Recognition of a Frankia tetratricopeptide repeat protein by a minibinder

The surface that the binder covers has two main parts: a helix near the start of the target chain, where nonpolar side chains and small serines lie among charged residues, and a loop at the end of the chain, rich in leucine, proline and aspartate. The target is a tetratricopeptide repeat protein from Frankia sp. CiP3, and the sequence shown may be one domain of it.

Target sequence: GDVETAYEIDRESFEVFRRSLGSDHPSTLACAVNLASELYAQGEFQAAHDRDVDILARSKQTSGEEHPATLVCSANLAMDLRALGRTEEAGRLHASTITQMDQTLGVEHPATRAAAGWVRSNCDIDPLPL

The binder is a 91-residue minibinder that meets this surface mainly with side chains from its beta strands.

Starting binder sequence: GPPVRFRFRDGTTVLVSVPGVELTVIQSEIVNDDVVVAELDAREDGVTRRALLIVRREDDGRPAAFLFIRSPDGKRLEPSRHPILVTVISN

Predicted starting complex, target first:
Amino acid sequence: GDVETAYEIDRESFEVFRRSLGSDHPSTLACAVNLASELYAQGEFQAAHDRDVDILARSKQTSGEEHPATLVCSANLAMDLRALGRTEEAGRLHASTITQMDQTLGVEHPATRAAAGWVRSNCDIDPLPL
Amino acid sequence: GPPVRFRFRDGTTVLVSVPGVELTVIQSEIVNDDVVVAELDAREDGVTRRALLIVRREDDGRPAAFLFIRSPDGKRLEPSRHPILVTVISN
Repeated sequence: GDVETAYEIDRESFEVFRRSLGSDHPSTLACAVNLASELYAQGEFQAAHDRDVDILARSKQTSGEEHPATLVCSANLAMDLRALGRTEEAGRLHASTITQMDQTLGVEHPATRAAAGWVRSNCDIDPLPL
Repeated sequence: GPPVRFRFRDGTTVLVSVPGVELTVIQSEIVNDDVVVAELDAREDGVTRRALLIVRREDDGRPAAFLFIRSPDGKRLEPSRHPILVTVISN
């Protein structure tokens, strides 16, 4: 259905971005976040986890620990850990991430509210400032 | 629509056009020797949607272009199904 179609589109987009802009470019990372969320929706929790770990590391390096994209990825990783049964680890990461999102984005920010409810957020693909 | 112009770092110039779609460049960036990226508006049948264009020089030296148009709900960039015309021009 629609999830499988979205996955195929996002995979193709990811490869174009990766080959053109590199693995660390914000647009490449945004595509990767969306791809991981689609894996998660399919129940592929280990695969989603492995992608989110890589995305988080790259986003910290390129954009910093407090950047909204980095925080979204951190929240998504907590959800992967919970789905894998690593509940204590998930709880610690989630609590820490929500605290940072509250301070940086605000409690009413849609990403903060999604993360607080254990709902994954996608990232917009926007490689250039406007 | 009318072509838009991009230059690679070495000065090579490329024209990009999409039949039936008017492209307006908002900004562009040379990513490396072989890649230029542009944020633009794509207007089709009176509807304007924000878009991203990647112009990449392939291994054989020929340029390729990849157009992504923001979905109507604003949440995604989707690869365009439109034919994209890419032409290398002299200085």

All structures and binding effects described here are predicted by computation, and none has been measured. Each mutant is made from the best design so far, called the template, and is compared with it. Substitutions are always in the binder.

The first mutant carries Val35Glu. In the starting design, Val35 of the binder's fourth strand rests against Ser20 of the target helix. The mutant is predicted to lose a great deal of affinity. No reliable arrangement of the complex emerges, so the glutamate's contacts are unknown. A plausible reading is that this site suits a compact side chain, and that a longer, charged one is hard to fit and costly to withdraw from water.

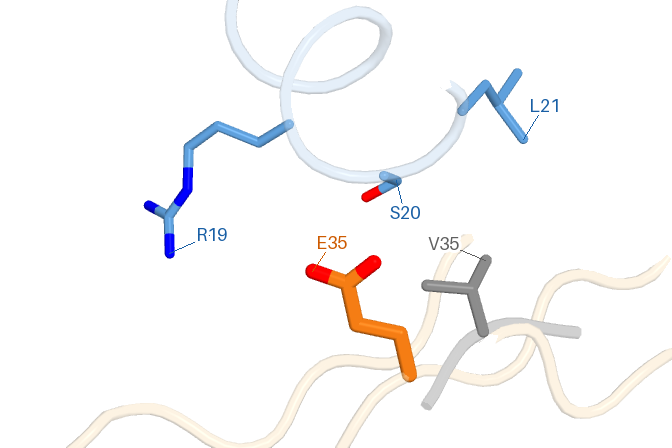
Val35Glu beside target Arg19, Ser20 and Leu21, with the old side chain in gray, the new one in orange and the target's residues in blue. These views use one predicted model apiece and draw its polar contacts as dashes; the text goes by what most predictions agree on, which may be fewer bonds.

Gln27Asp alters a third-strand residue that lies against Leu128 and Leu130 of the target's terminal loop. With this substitution, the binder is expected to end up binding about as well as before. The shorter aspartate reaches only Leu130, while binder Arg56 gains a hydrogen bond to the backbone of target Val16. The lost contact may be minor, or it may be offset. The template stays as it is.

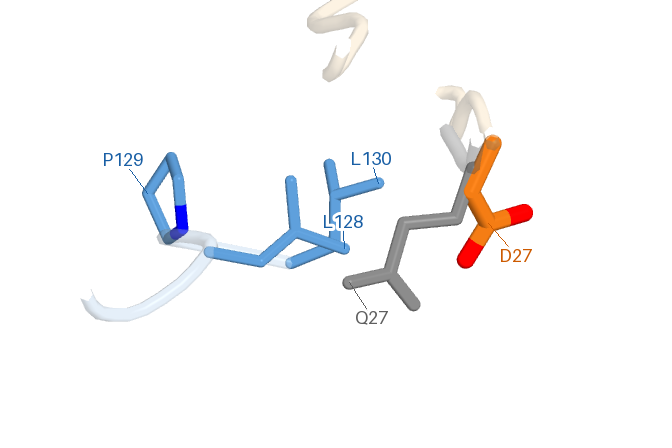
Gln27Asp with target Leu128, Pro129 and Leu130.

Pro2Glu/Ser80Val changes two loop residues, neither in steady contact with the target. In terms of predicted binding, the mutant is essentially unchanged. The new side chains find no lasting partners either, which probably explains why such different chemistry passes unnoticed. Neither is kept.

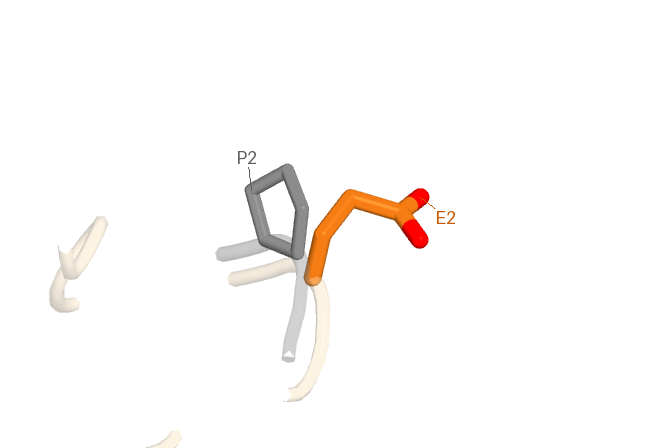
Pro2Glu, with no target residue near enough to be drawn.

Arg56Ser falls on the fifth strand, where the arginine lies against target Ser20 and hydrogen bonds to it, close to the like charge of target Arg19. For this mutant, the computed strength of binding shrinks. Serine makes no steady contact, although binder Glu39 now touches target Pro127. The arginine's reach and hydrogen bond appear to be worth more than any relief from charge repulsion.

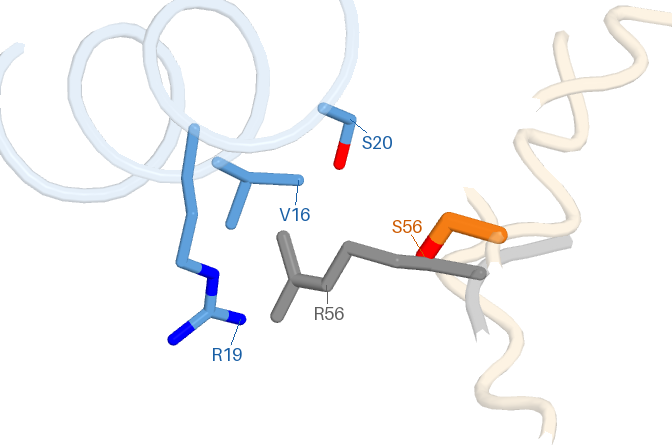
Arg56Ser with target Val16, Arg19 and Ser20.

Arg76Met replaces a loop arginine that forms salt bridges with target Asp10 and Glu38. The mutant is predicted to keep roughly the affinity of the template. Methionine settles against target Asn34, and binder Glu39 loses its contact with target Leu128. Exposed salt bridges often yield little net energy because water competes for both partners, so the new packing may be a fair exchange. The template retains arginine.

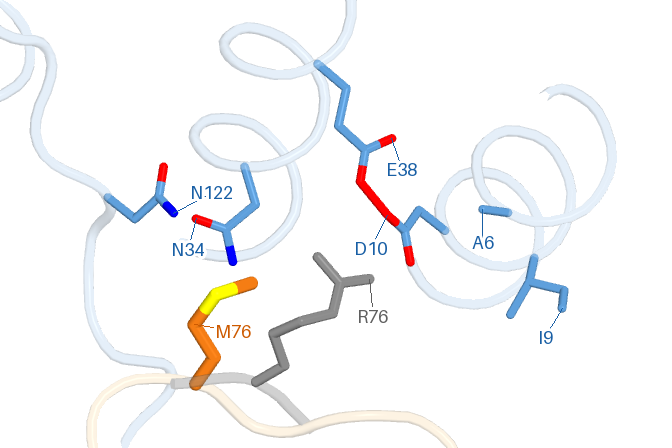
Arg76Met among target residues including Asp10, Asn34 and Glu38.

Lys75Glu reverses the charge of the neighbouring loop residue, which only grazes target Asp124. As for this substitution, the modelled binder ends up binding much as it did. The glutamate brushes target Cys123 and Asp124, seemingly too loosely for the sign of its charge to matter, and it is not adopted.

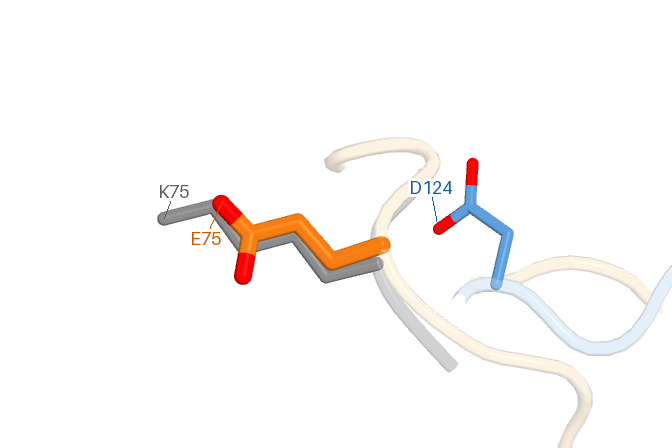
Lys75Glu with target Asp124.

Glu39Tyr/Glu58Asp changes two acidic strand residues. Binder Glu39 touches target Leu128 and sits near the like charge of Asp126, while binder Glu58 just reaches target Arg19. Predicted binding is about the same as the template's. The tyrosine lies against target Leu128 and Pro129, the aspartate has no steady partner, and binder Ile54 adds a contact with target Leu21. The substitutions may each be neutral or may cancel one another, and neither is carried forward.

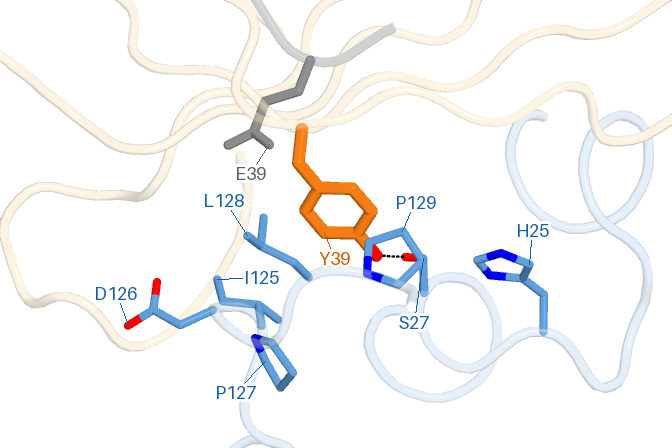
Glu39Tyr with target residues including Asp126, Pro127, Leu128 and Pro129.

Phe68Asn/Arg70Gln alters the sixth strand. Binder Phe68 covers Ser13, Val16 and Phe17 of the target helix, and binder Arg70 donates a hydrogen bond to the backbone of target Ile125. For this pair, the predicted strength of binding falls. Asparagine hydrogen bonds to Ser13 and still touches Phe17, but no longer Val16. Glutamine gives up the backbone bond and merely skims target Asp124, while binder Ile54 gains a contact with target Leu21. The smaller nonpolar surface, the missing backbone bond or both could be responsible.

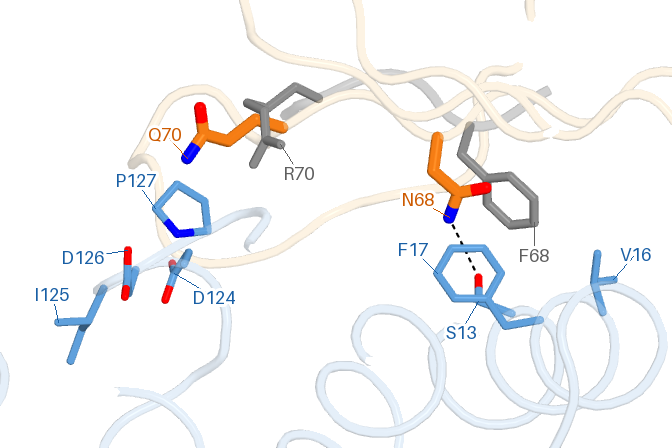
Phe68Asn/Arg70Gln with target Ser13, Val16, Phe17 and the stretch from Asp124 to Pro127.

Phe68Ala changes only the phenylalanine that spans target Ser13, Val16 and Phe17. This mutant is expected to lose much of its affinity, and it cannot be placed on the target with confidence. Here the loss belongs to position 68 alone. A methyl group presumably cannot cover the helix as the ring does, although the ring might also support the binder's own fold.

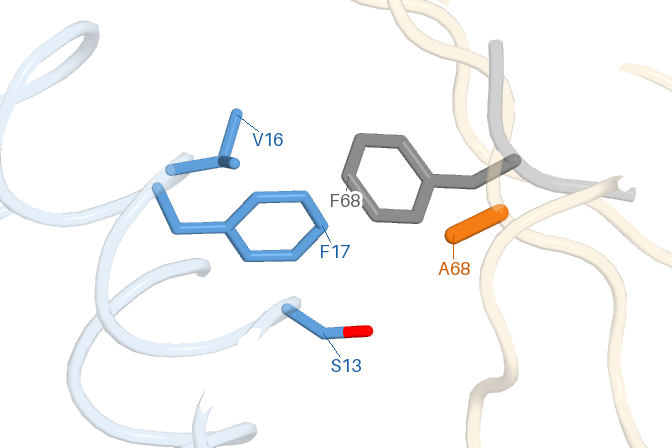
Phe68Ala with target Ser13, Val16 and Phe17.

Phe66Leu/Phe68Gly replaces the same ring together with its neighbour on that face of the strand, Phe66, which touches target Val16. With both substitutions, the binder is predicted to end up binding far worse. Again there is no trustworthy model of the complex. Glycine offers no side chain and tends to destabilize strands, so position 68 could account for the result, and the effect of the leucine remains unknown.

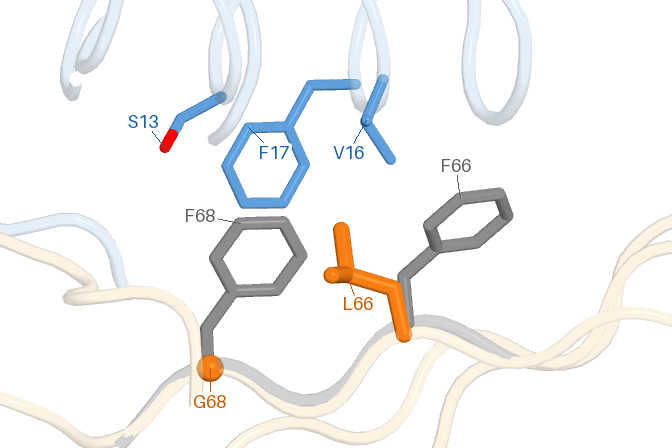
Phe66Leu/Phe68Gly laid onto the earlier design's pose, with target Ser13, Val16 and Phe17.

Glu29Lys/Pro79Leu involves both parts of the site. Binder Glu29, on the third strand, has only a glancing contact with target Leu128, and Pro79, on the seventh, rests on target Ile9. In predicted binding, the mutant is improved, and it becomes the template. The lysine lies against target Leu130, the leucine lies against target Glu12, and binder Arg56 gains a hydrogen bond to the backbone of target Val16.

Both new packing contacts pair a leucine with a charged residue, whose methylene groups can serve as nonpolar surface. Removing an acid near the target's aspartate-bearing loop may also help, as may freeing a strand of proline. The contributions of the two substitutions cannot be separated.

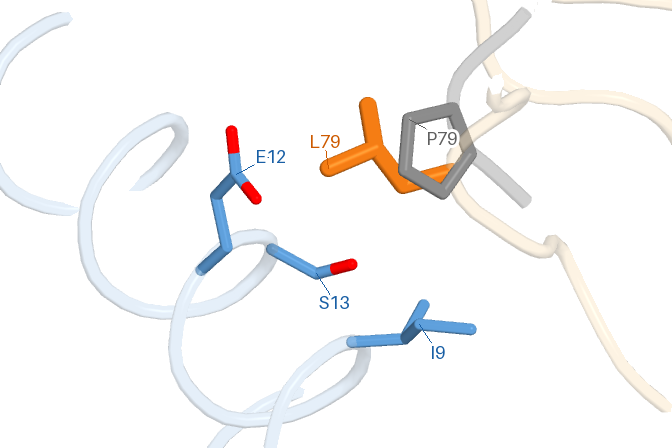
Pro79Leu with target Ile9, Glu12 and Ser13.

Lys29Arg exchanges the new lysine, which touches target Leu130, for another long, basic residue. For this mutant, the computed strength of binding persists. Arginine keeps the Leu130 contact, and binder Leu52 picks up one with target Pro127. Either side chain seems able to serve here, and the template keeps lysine.

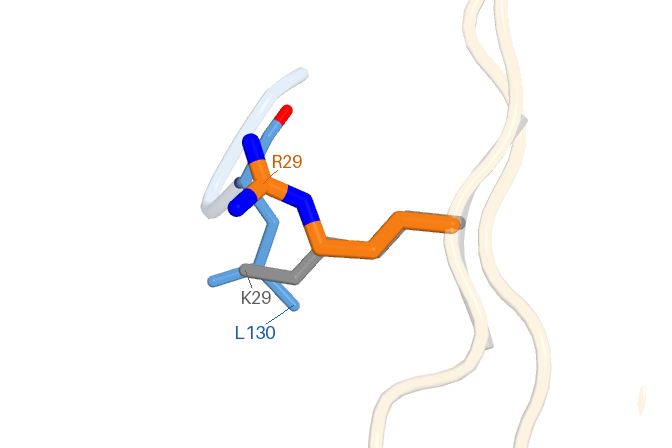
Lys29Arg with target Leu130.

Val35His puts an imidazole ring in place of the valine that rests on target Ser20. The mutant is predicted to lose affinity by a wide margin. Histidine still touches Ser20 and even hydrogen bonds to it, and binder Arg70 and Leu77 both reach target Pro127. However, binder Val31 leaves target Leu21, and binder Arg56 loses both its packing against Ser20 and its bond to the Val16 backbone. Taken with the glutamate mutant, this suggests that a larger, polar residue at position 35 disturbs the seating of the strands on the helix.

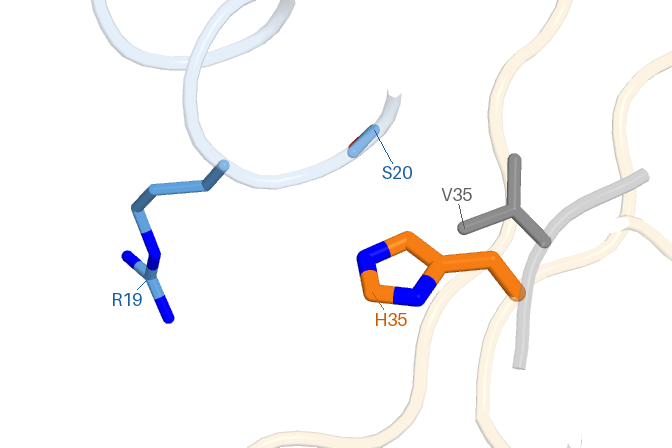
Val35His with target Arg19 and Ser20.

Glu78Gln removes the charge from a seventh-strand residue that has no steady contact with the target. As for this substitution, the binder ends up binding better in the prediction, and Gln78 joins Lys29 and Leu79 in the template. The glutamine has no steady partner either, and the only added contact is between binder Leu52 and target Leu128. The contacts do not readily explain the gain, though one less negative charge may ease association with an acidic target.

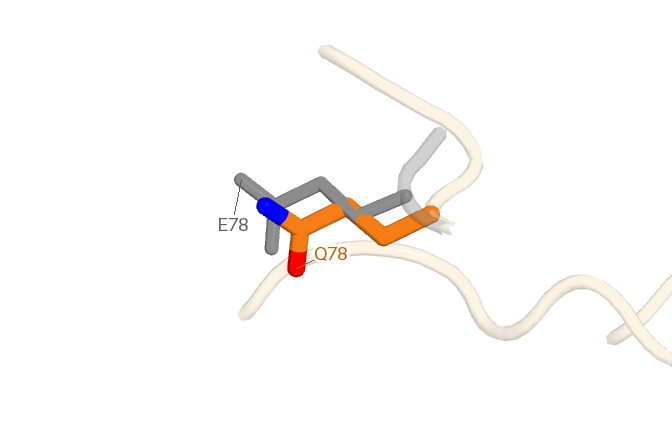
Glu78Gln, with no target residue close enough to appear.

Lys75Tyr replaces a loop lysine that, in this template, lightly brushes target Asp124 and Ile125. Modelled binding is impaired. The tyrosine lies against target Pro110, outside the main site. Since glutamate was tolerated here in the starting design, loss of the positive charge is an unlikely explanation by itself. The bulky ring may instead draw the loop into a less favorable position.

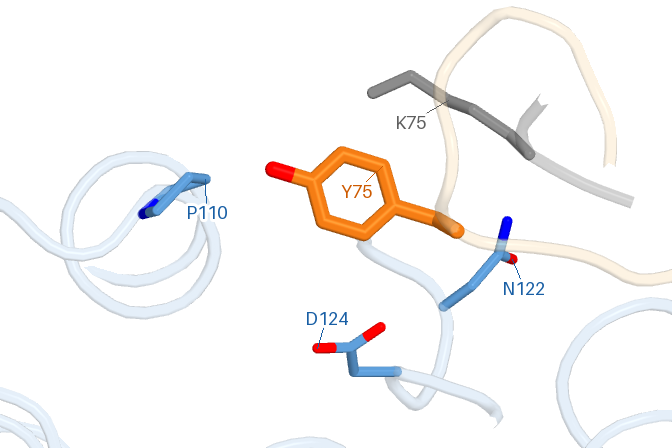
Lys75Tyr with target Pro110, Asn122 and Asp124.

Arg70Tyr/Arg76Leu replaces two binder arginines. The first hydrogen bonds to the backbone of target Ile125, and the second now pairs with target Asp10 and touches Asn34. For this mutant, the expected strength of binding declines. Tyrosine rests on target Pro127, leucine hardly reaches Asn34, and both polar interactions are gone. Both mutants that replace Arg70 fare worse, which hints that its backbone bond matters, but neither changes that residue alone.

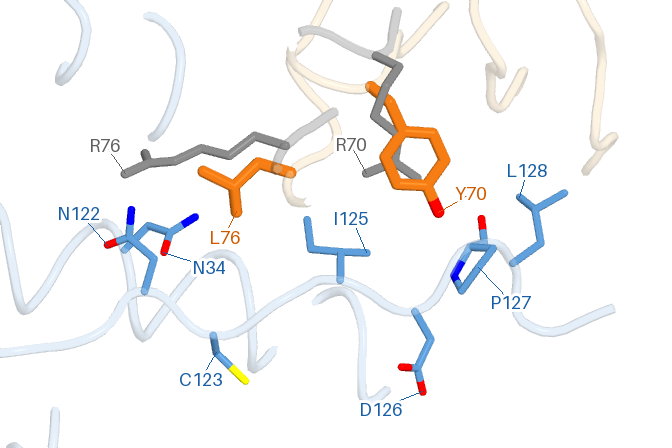
Arg70Tyr/Arg76Leu with target residues including Asn34, Ile125 and Pro127.

Arg76Lys changes only the arginine that meets target Asp10 and Asn34. The mutant is predicted to lose affinity. Lysine preserves the salt bridge with Asp10 but not the packing against Asn34. Methionine did the reverse without evident cost, and the leucine mutant largely lost Asn34 as well. Contact with Asn34 may therefore matter more than charge alone, with the caution that methionine was tried on an earlier template, whose arginine had different contacts.

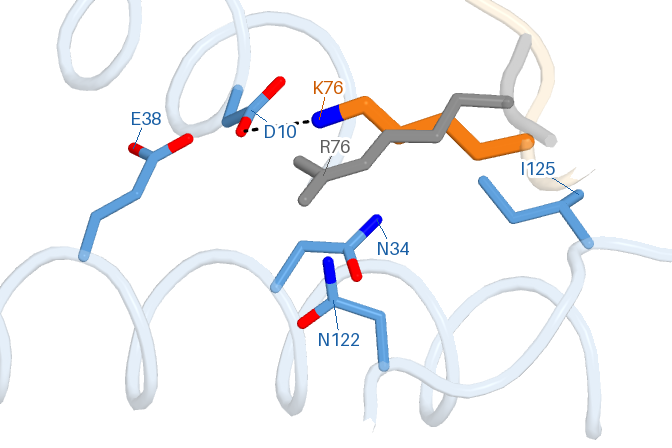
Arg76Lys with target residues including Asp10, Asn34 and Glu38.

Arg81Lys makes the same exchange at a loop residue that forms salt bridges with target Glu4 and Glu12. With this substitution, the binder is computed to end up binding worse. The lysine makes neither bridge and lies against target Ile9 instead. Arginine's broad guanidinium group can engage two carboxylates at once, a geometry that the shorter lysine probably cannot reproduce here.

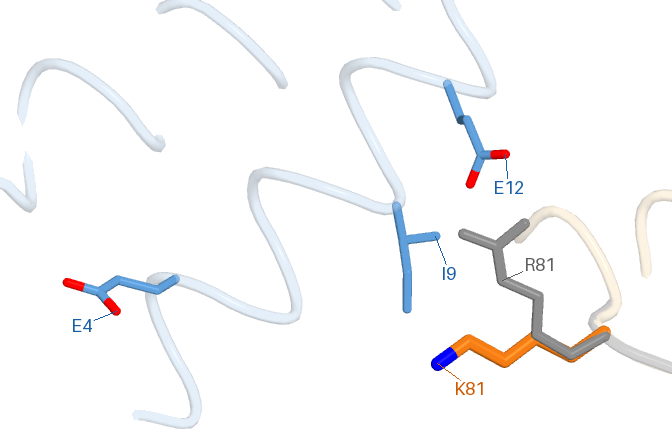
Arg81Lys with target Glu4, Ile9 and Glu12.

Leu79Trp enlarges the seventh-strand residue that rests on target Glu12. In predicted binding, the mutant is severely impaired. Tryptophan touches target Glu12, Ser13 and Val16, and binder Arg70 gains a salt bridge with target Asp126, so the contacts alone do not account for the loss. One possibility is that the indole crowds the part of the helix already occupied by binder Phe66 and Phe68.

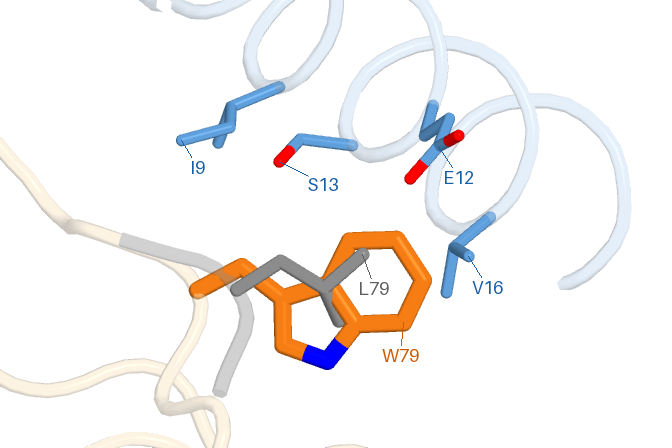
Leu79Trp with target Ile9, Glu12, Ser13 and Val16.

The best design overall is the template carrying Glu29Lys/Glu78Gln/Pro79Leu. It is predicted to bind far better than the starting design, and its interface is modelled with confidence.

Final binder sequence: GPPVRFRFRDGTTVLVSVPGVELTVIQSKIVNDDVVVAELDAREDGVTRRALLIVRREDDGRPAAFLFIRSPDGKRLQLSRHPILVTVISN

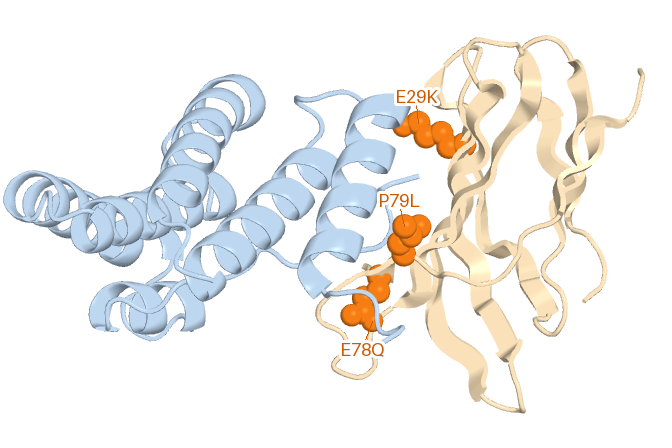
The whole final complex, with the target in pale blue, the binder in pale orange and the side chains from Glu29Lys/Glu78Gln/Pro79Leu as orange spheres.

Against this target, the predictions favor a closely fitted nonpolar face over the helix. Binder position 68 calls for a large side chain such as phenylalanine to cover target Ser13, Val16 and Phe17, and position 35 for a compact one such as valine against target Ser20. Binder Val31, Leu52, Ile54 and Phe66 complete this face, although none is tested alone. A medium-sized leucine at 79 against target Glu12 is favored in combination with lysine or arginine at 29 against target Leu130, and neutral glutamine is preferred to glutamate at 78.

Around that face, the predictions favor binder arginines with specific partners: Arg56 with target Ser20 and the Val16 backbone, Arg81 with target Glu4 and Glu12, Arg76 with target Asp10 and Asn34 (where methionine may also serve), and, less certainly, Arg70 with the target Ile125 backbone. The changes to avoid are small residues at 56 or 68, larger polar ones at 35, bulky aromatics at 75 or 79, and lysine as a stand-in for arginine at 76 or 81. Neither a conserved charge nor an added contact is enough to preserve predicted affinity when the side chain fits its site less well.